# Designing a minibinder against a bacterial CAAX protease

This site on a bacterial CAAX protease posed a mixed chemical problem. A loop offered small hydrophobic patches and exposed backbone, while the neighboring helices presented lysines, a glutamate and a histidine. A binder had to cover the nonpolar surface without stranding those polar groups away from water.

Target sequence: MSFELDVSSYEKIEKLFISFKLKCDFKFRMIKGISVLHFGYLWGACKEAQKILEKNQKCEDLFELIMKIYSKRCKNHQANFLLLQCYENALRSTLAVKIANLYNKLDDDWFKSSEEVSNPALKNLLKKVKKRCQKIDEYNSTWQIFDDFCLIDLEEILIEHWSEFAYIFKDKKIYKNQVLPSFGTKEHLKTKLSQIRKARNETYHNKPTKIKFKKDLEILLLRLGYNLENAIDIGEIKEAIVLRFNYNSASE

Starting binder sequence: MTQRAIDELEYLFDEAEQQPPTSERARELLRRIGAIIARYADPDDAQVIREHVALVEENPGNADLRDNAFDMLLALFEALKKASQ

Modelled complex:
């Protein structure tokens, strides 16, 4: 008989439950599930179900238990996706606004003529933006330019021009009577931005990330002016997000 | 940065990783690591080190500030190590 991946994968799953009585339809339902579900999440759900049953807990339908766990894992992945999108949007918009405003122009045209820029730091910043946006001459707004940037472009602009943006990340800030952790050096911020981008890339490729990014991302969002606690209160992202930063560390 | 400092810092960071987040030993290691890195850092970064260490000392029960200080020091150590190679 030729190799069949769904049958082989089922046999591996079946071995996790050799000590338990399987319903007669378990094999059929699981093989069908293997053919249409993300196997990594399914395998993780099976291993979690195995641990639940090891605690001698009752289980009326093992396949349904596995599917409940699978669904929870998928919801957690969706929550990570939303959190990372909030982060990228906040970083993009913050840089767009702050950079455009640095040039003190009367219109949205700071990017159209470098010969009018006498400040060497601002001239270099514009040069960097033009280097990263090949189509800049086709654009008529700052928003069009920054919509063209990938996350790595935003990070490199920020880090290479650290002196213009350091105050956002480095200055002492207090939130609800607690000192907000700061990113006091360029190297510190660069490391954290890189870790978040790697977690984002894994998440966008449907890969569970082992990178711990959420607390740093929440702190960065607060420093950029985006409050995830408030966003959860409006209900859009509440169900799957577990916040890591202590938004209410006071005695209460 | 000398190889001797690199070796000492790697040892100290390894020990710090083994400590409970709120232990007095972790705070002692933070001070030692900070002092060593400050010798090789530029004056602005040395001041940042002193500020982060002071903040942890003022808030000894705040694990977030301690973790943040170690992360900052590690990032600076790696940059200094790379520059010496």
């Amino acid at each position: 008989m030729s190799f069949e991946l769904d049958v082989s994968s089922y046999e591996k799953i079946e071995k996790l439950f050799i000590s338990f009585k399987l319903k007669c339809d378990f094999k059929f339902r699981m093989i069908k599930g293997i053919s249409v579900l993300h196997f990594g999440y399914l395998w993780g759900a099976c291993k979690e179900a195995q641990k639940i049953l090891e605690k001698n807990q009752k289980c009326e339908d093992l396949f349904e238990l596995i599917m409940k766990i699978y669904s929870k894992r998928c919801k957690n992945h969706q929550a990570n996706f939303l959190l990372l999108q909030c982060y990228e949007n906040a970083l993009r918009s913050t840089l767009a606004v702050k950079i455009a405003n640095l040039y003190n122009k009367l219109d949205d045209d700071w990017f159209k003529s470098s010969e009018e820029v006498s400040n060497p730091a601002l001239k270099n910043l514009l040069k960097k933006v033009k280097k990263r946006c090949q189509k800049i001459d086709e654009y008529n707004s700052t928003w069009q330019i920054f919509d063209d940037f990938c996350l790595i472009d935003l990070e490199e602009i920020l880090i290479e021009h650290w002196s213009e943006f350091a105050y956002i990340f480095k200055d002492k800030k207090i939130y609800k009577n607690q000192v907000l952790p700061s990113f006091g050096t360029k190297e510190h911020l660069k490391t954290k931005l890189s870790q978040i981008r790697k977690a984002r890339n894994e998440t966008y490729h449907n890969k569970p990330t082992k990178i711990k990014f959420k607390k740093d991302l929440e702190i960065l969002l607060l420093r950029l002016g985006y409050n995830l606690e408030n966003a959860i209160d409006i209900g859009e992202i509440k169900e799957a997000i577990v916040l890591r930063f202590n938004y209410n560390s006071a005695s209460e | 940065m000398t190889q001797r400092a690199i070796d000492e810092l790697e040892y100290l960071f390894d020990e710090a990783e083994q400590q409970p987040p709120t232990s007095e030993r972790a705070r002692e290691l933070l001070r030692r690591i900070g002092a060593i890195i400050a010798r090789y850092a530029d004056p602005d970064d040395a001041q940042v080190i002193r500020e982060h260490v002071a903040l942890v000392e003022e808030n000894p029960g705040n694990a977030d500030l301690r973790d943040n200080a170690f992360d900052m020091l590690l990032a600076l150590f790696e940059a200094l190590k790379k520059a010496s190679q």

Every structure and binding outcome described here was computed, and none was measured in an experiment. The binder had 85 residues, so any higher residue number belongs to the target, and all mutations were in the binder.

In the starting model, binder helix 3 lay against the target loop through V48, H52 and L55. Helix 4 met the same loop through L65 and N68, then ran along E187 and H188. Its aspartates D64 and D71 formed salt bridges with K215 and K192, respectively. Each variant was built on the running best and compared with it.

## 1. A75E

A75E was predicted to be damaging. The alanine on helix 4 had rested against the target's E187 and H188, and with glutamate there the binder could no longer be placed reliably. A longer, negatively charged side chain beside E187 probably brought both crowding and repulsion. The starting design remained the running best.

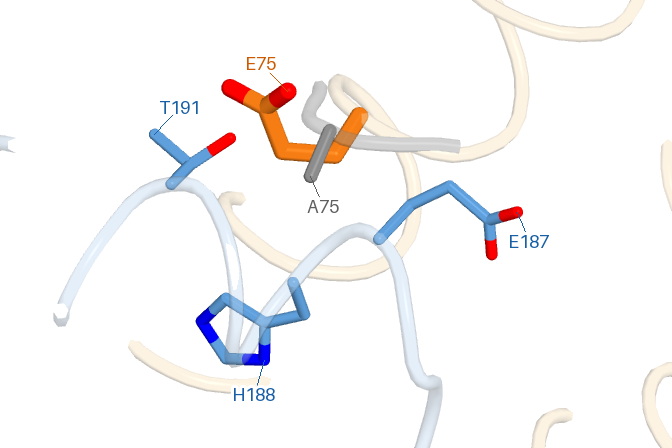
A75E near the target's E187, H188 and T191, with the old side chain in gray, the new one in orange and target residues in blue. Here and below, any dashes link polar atoms that lie close in one sampled model; the text goes by what most predictions agree on, which may be fewer bonds.

## 2. A75G

Changing the same alanine, A75G, was predicted to destabilize the complex. Again no trustworthy binding mode emerged. Glycine removed the methyl group that had touched E187 and H188, and it is also a poor helix former. Together with the glutamate result, this suggested that the position needed a small side chain that supports a helix.

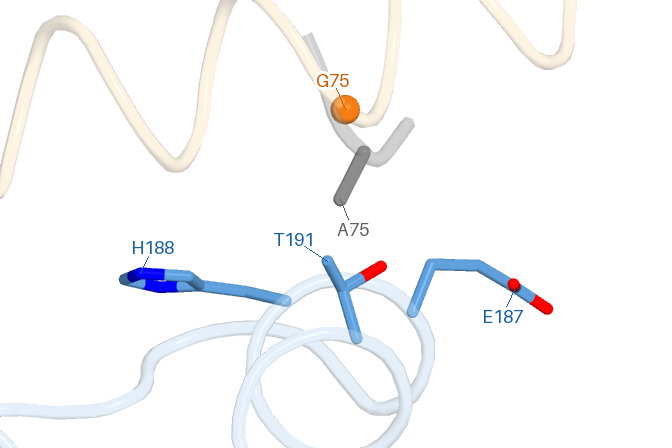
A75G with the target's E187, H188 and T191.

## 3. L76W

The prediction for L76W was that it would be damaging. This helix 4 leucine had only grazed E187, and the tryptophan variant had no well-defined placement on the target. So little contact was at stake that the likelier problem was finding room for a large, rigid indole. The mutation was dropped.

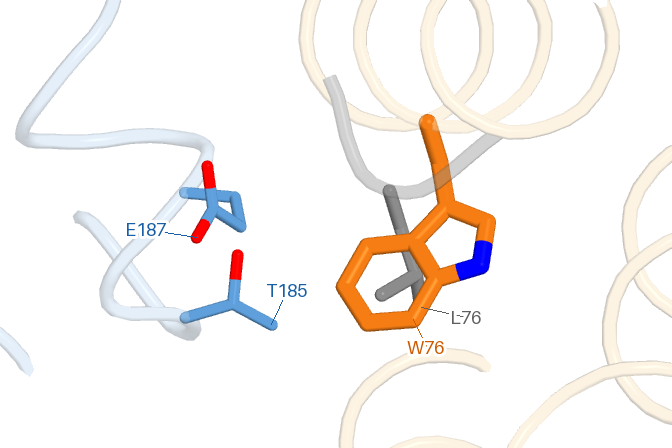
L76W beside the target's T185 and E187.

## 4. V48A + D64E + M72I

Together, V48A + D64E + M72I were predicted to destabilize the complex. V48 had covered G184 and T185, D64 had paired with K215, and M72 had lain across T185 and H188. The variant's position on the target was too uncertain to show new contacts.

Alanine offered less surface, glutamate kept the charge but extended its reach, and isoleucine put a branch next to the backbone. Any of these could have contributed, and this variant could not separate them.

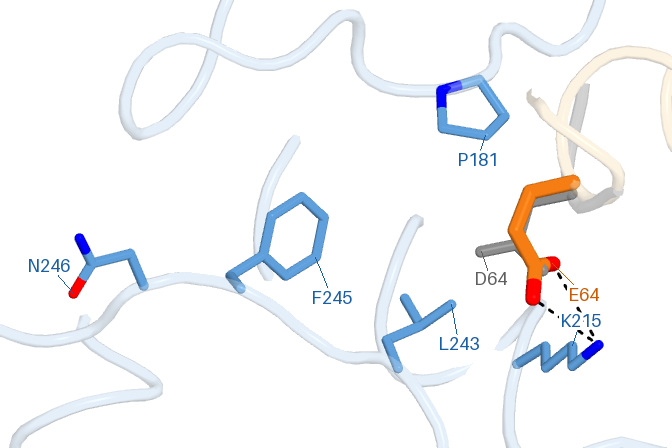
D64E with the target's P181, K215, L243, F245 and N246.

## 5. V48Y

V48Y was predicted to be advantageous, and it became the running best. Valine on helix 3 had touched G184 and T185. Tyrosine kept those contacts, reached K170, and hydrogen-bonded to S182 and the backbone of G184. Elsewhere, the binder's D45 came against T185 and L65 against V179.

Because glycine has no side chain, it leaves the backbone accessible to a flat ring. Tyrosine probably suited this patch by covering the loop while also giving its polar groups a partner.

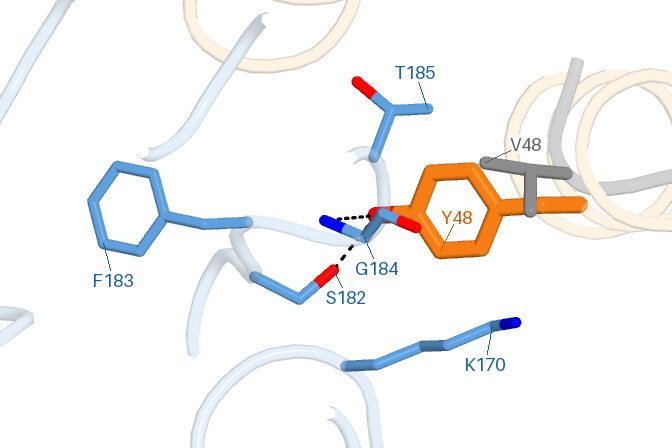
V48Y with the target's K170, S182, F183, G184 and T185.

## 6. M72I

On its own, M72I was predicted to be severely damaging. Methionine on helix 4 had spanned T185 and H188, whereas the isoleucine variant yielded no dependable model of the complex. Both residues are hydrophobic, so shape was the likely issue: methionine can bend along a surface that a shorter, branched side chain cannot follow. This made M72I a plausible contributor in variant 4, without clearing the other mutations there.

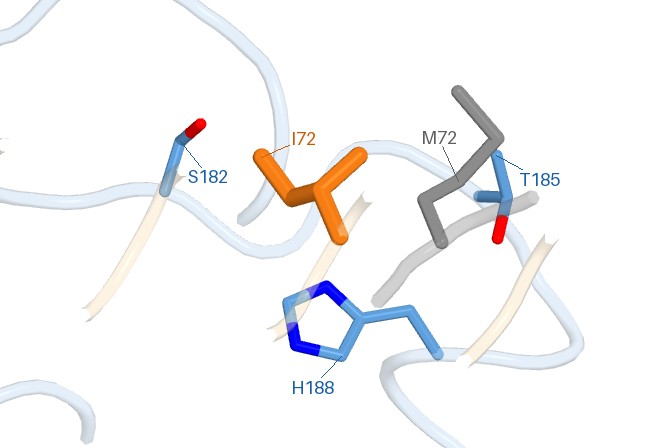
M72I near the target's S182, T185 and H188.

## 7. N68Y + D71Q + A75H

The combination N68Y + D71Q + A75H was predicted to destabilize the complex greatly. N68 had sat against P181 and hydrogen-bonded to the S182 backbone. D71 had touched H188 and formed a salt bridge with K192, although it also lay near the like-charged D216. A75 had fitted against E187 and H188.

No convincing arrangement remained after the mutations. They removed the asparagine amide, neutralized the aspartate and enlarged the alanine all at once, so the loss could not be assigned to any one of them.

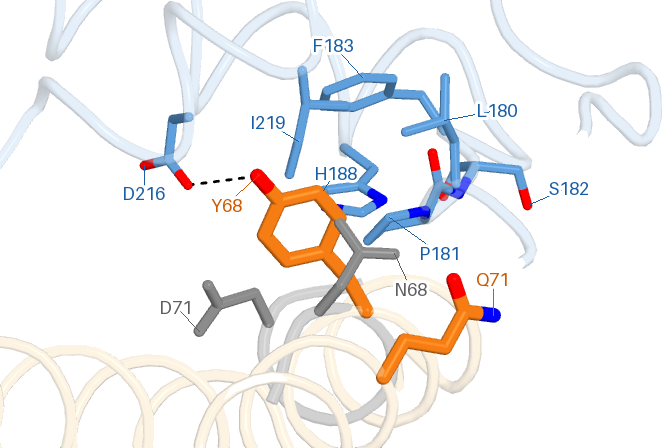
N68Y and D71Q with the target's L180, P181, S182, F183, H188, D216 and I219.

## 8. Y48F + L65Q + A75G

Y48F + L65Q + A75G was also predicted to be highly damaging. The docking became unreliable, leaving only the old contacts to reason from. Phenylalanine lacked the hydroxyl available for hydrogen bonding to the loop, and glutamine put a polar group where L65 had covered V179 and P181. A75G had already been unfavorable alone, so this result did not establish how much the tyrosine hydroxyl mattered.

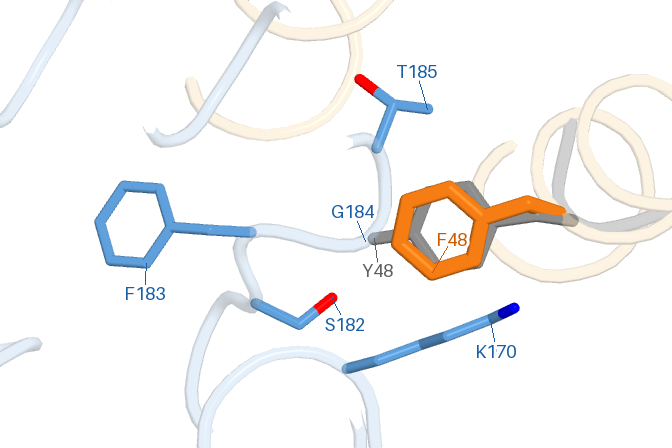
Y48F, with the variant laid onto the earlier design's pose, beside the target's K170, S182, F183, G184 and T185.

## 9. I37V

I37V was predicted to stabilize the complex and was carried forward with Y48. Neither side chain at this helix 2 position made a persistent contact with the target. Farther away, the binder's D64 gained contact with F245 and a hydrogen bond to the N246 backbone, while A79 lost contact with E187. Removing a methyl group may have adjusted how the helices sat together, but the contacts gave no direct explanation.

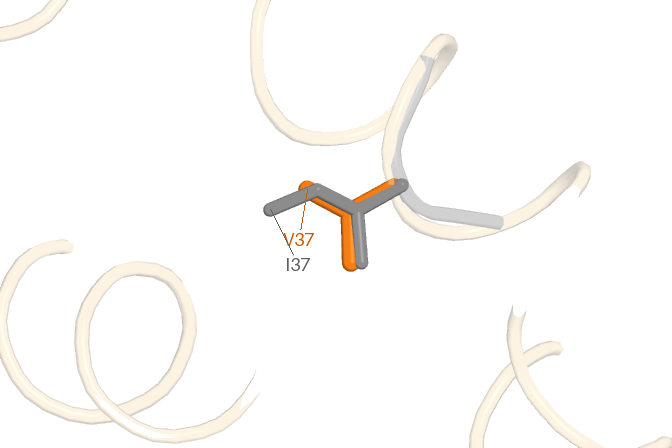
I37V, with no target residue close enough to be drawn.

## 10. L76V

L76V was predicted to be tolerated, with essentially no change, so the running best kept its leucine. That leucine had by now settled against E187, while valine touched T185 instead. A75 gained contact with H188 and A79 regained E187. D64 exchanged its F245 and N246 interactions for contact with L243.

These shifts apparently balanced out. Set beside L76W, the result suggested that this position accepted a smaller side chain more readily than a larger one.

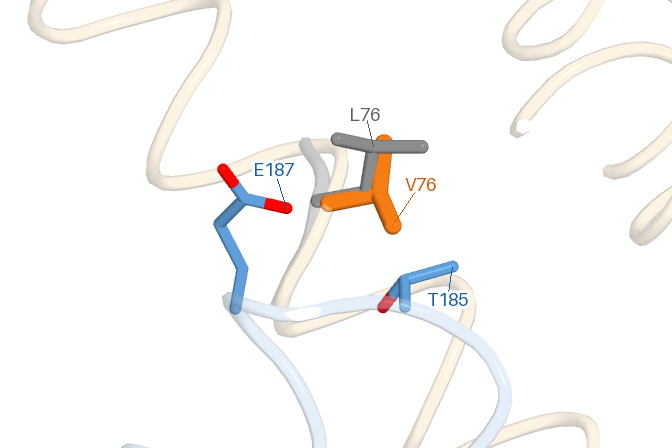
L76V with the target's T185 and E187.

## 11. Y48N

A large destabilization of the complex was predicted for Y48N. Tyrosine had covered K170, G184 and T185 and hydrogen-bonded to the loop, but with asparagine the binder found no reliable position. Asparagine can form hydrogen bonds too, yet it probably lacked the reach and broad surface needed here.

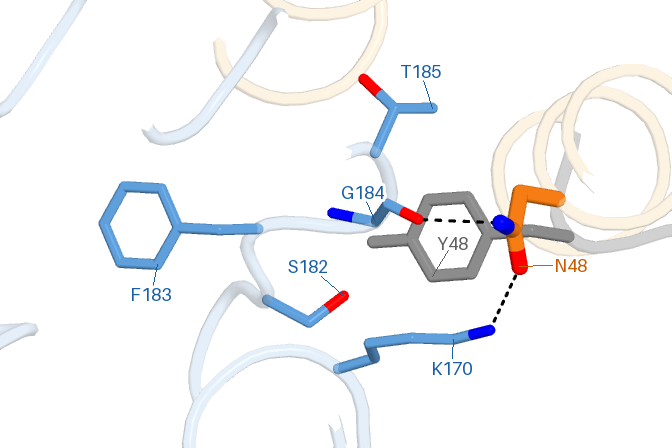
Y48N with the target's K170, S182, F183, G184 and T185.

## 12. H52I + L55V + L76V

H52I + L55V + L76V was predicted to be strongly advantageous and became the running best. On helix 3, H52 had hydrogen-bonded to S182 in the starting design but by now only brushed it, as did isoleucine. V55 kept the leucine's contact with V179, and V76 again touched T185 in place of E187. A75 gained H188 and A79 gained E187, while D64 lost F245 and N246, and D71 lost H188.

Since L76V alone had been neutral, the gain probably required one or both helix 3 mutations, possibly in concert with it. Compact aliphatic groups may have fitted better beside the loop, although the contacts did not account for so large an effect.

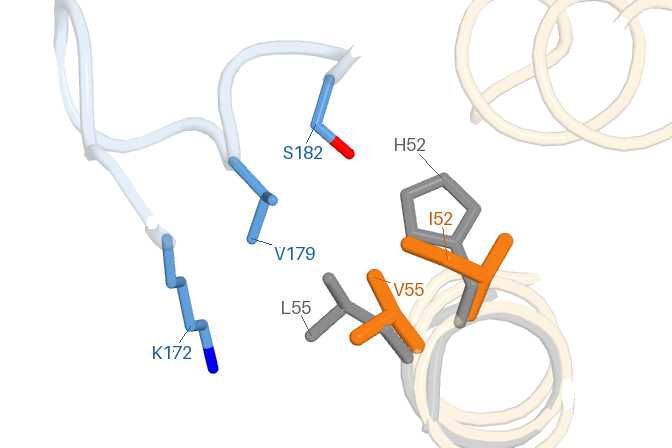
L55V and H52I with the target's K172, V179 and S182.

## 13. P21A + I33M + P60K

Taken together, P21A + I33M + P60K were predicted to be tolerated, with no appreciable gain or loss. The prolines lay in binder loops and I33 in helix 2, and none of these positions consistently touched the target before or after mutation. That probably explained the lack of effect, and the mutations were not retained.

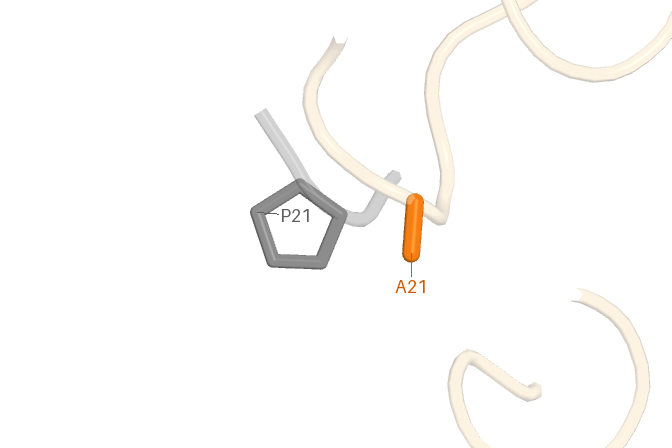
P21A, with no target residue near enough to be shown.

## 14. Y48T

Y48T was predicted to destabilize the complex severely. Threonine still touched K170, G184 and T185, and it formed a hydrogen bond to K170. However, the hydrogen bonds to S182 and the G184 backbone were gone. The binder's A79 also lost E187, and D71 came close to the like-charged D216.

Touching the same residues was evidently not enough. As with asparagine, a short polar side chain seemed unable to replace tyrosine's combination of ring and distant hydroxyl, so Y48 stayed.

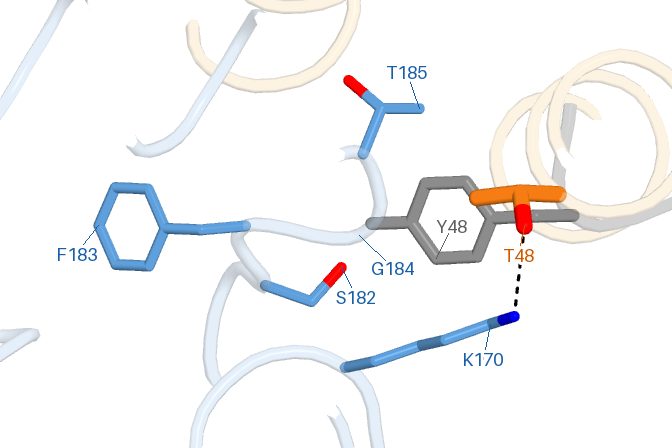
Y48T with the target's K170, S182, F183, G184 and T185.

## 15. I33M

By itself, I33M was predicted to be tolerated, leaving the complex about as stable as before. Neither isoleucine nor methionine made lasting contact with the target from helix 2. This agreed with variant 13, and the running best was unchanged.

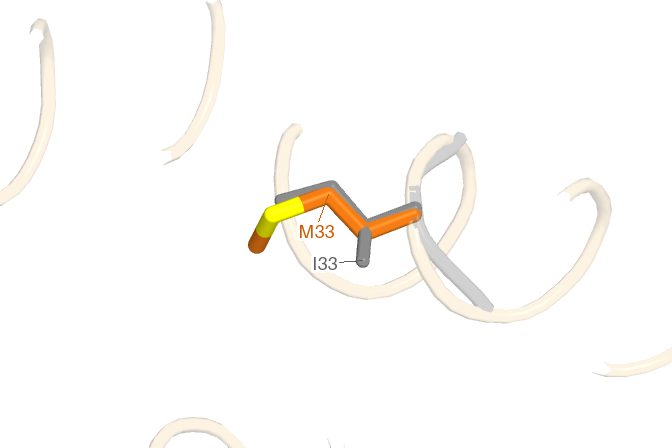
I33M, with no target residue within drawing range.

## The final design and what the target wants

The best design overall was variant 12, carrying I37V + V48Y + H52I + L55V + L76V. It had a confidently modelled interface and was predicted to bind far better than the starting design.

Final binder sequence: MTQRAIDELEYLFDEAEQQPPTSERARELLRRIGAIVARYADPDDAQYIREIVAVVEENPGNADLRDNAFDMLLAVFEALKKASQ

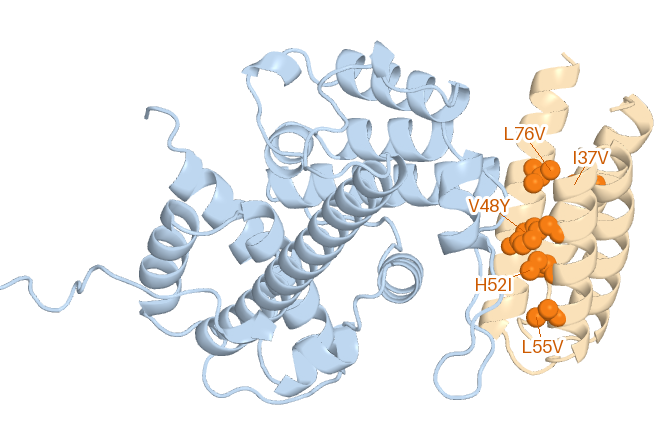
The whole final complex, with the target in pale blue, the binder in pale orange and side chains that differ from the start as orange spheres.

The predictions favored tyrosine at binder position 48, covering K170, G184 and T185 while hydrogen-bonding to the loop. They also favored a flexible methionine at 72 across T185 and H188, and alanine at 75 against E187 and H188. Compact aliphatic residues at 52, 55 and 76 were favored as a set, and valine at 37 appeared to help indirectly.

The modelled interface also relied on hydrophobic L65 against V179 and P181, the N68 amide at the S182 backbone, and acidic D64 and D71 opposite K215 and K192. These were never mutated alone, so the case for each was less certain.

The predictions argued against short polar residues at 48, isoleucine at 72, glutamate or glycine at 75, and tryptophan at 76. Overall, they favored a tyrosine laid over the target loop, a close fit of small or flexible side chains along the adjoining helix, and acidic groups facing the lysines.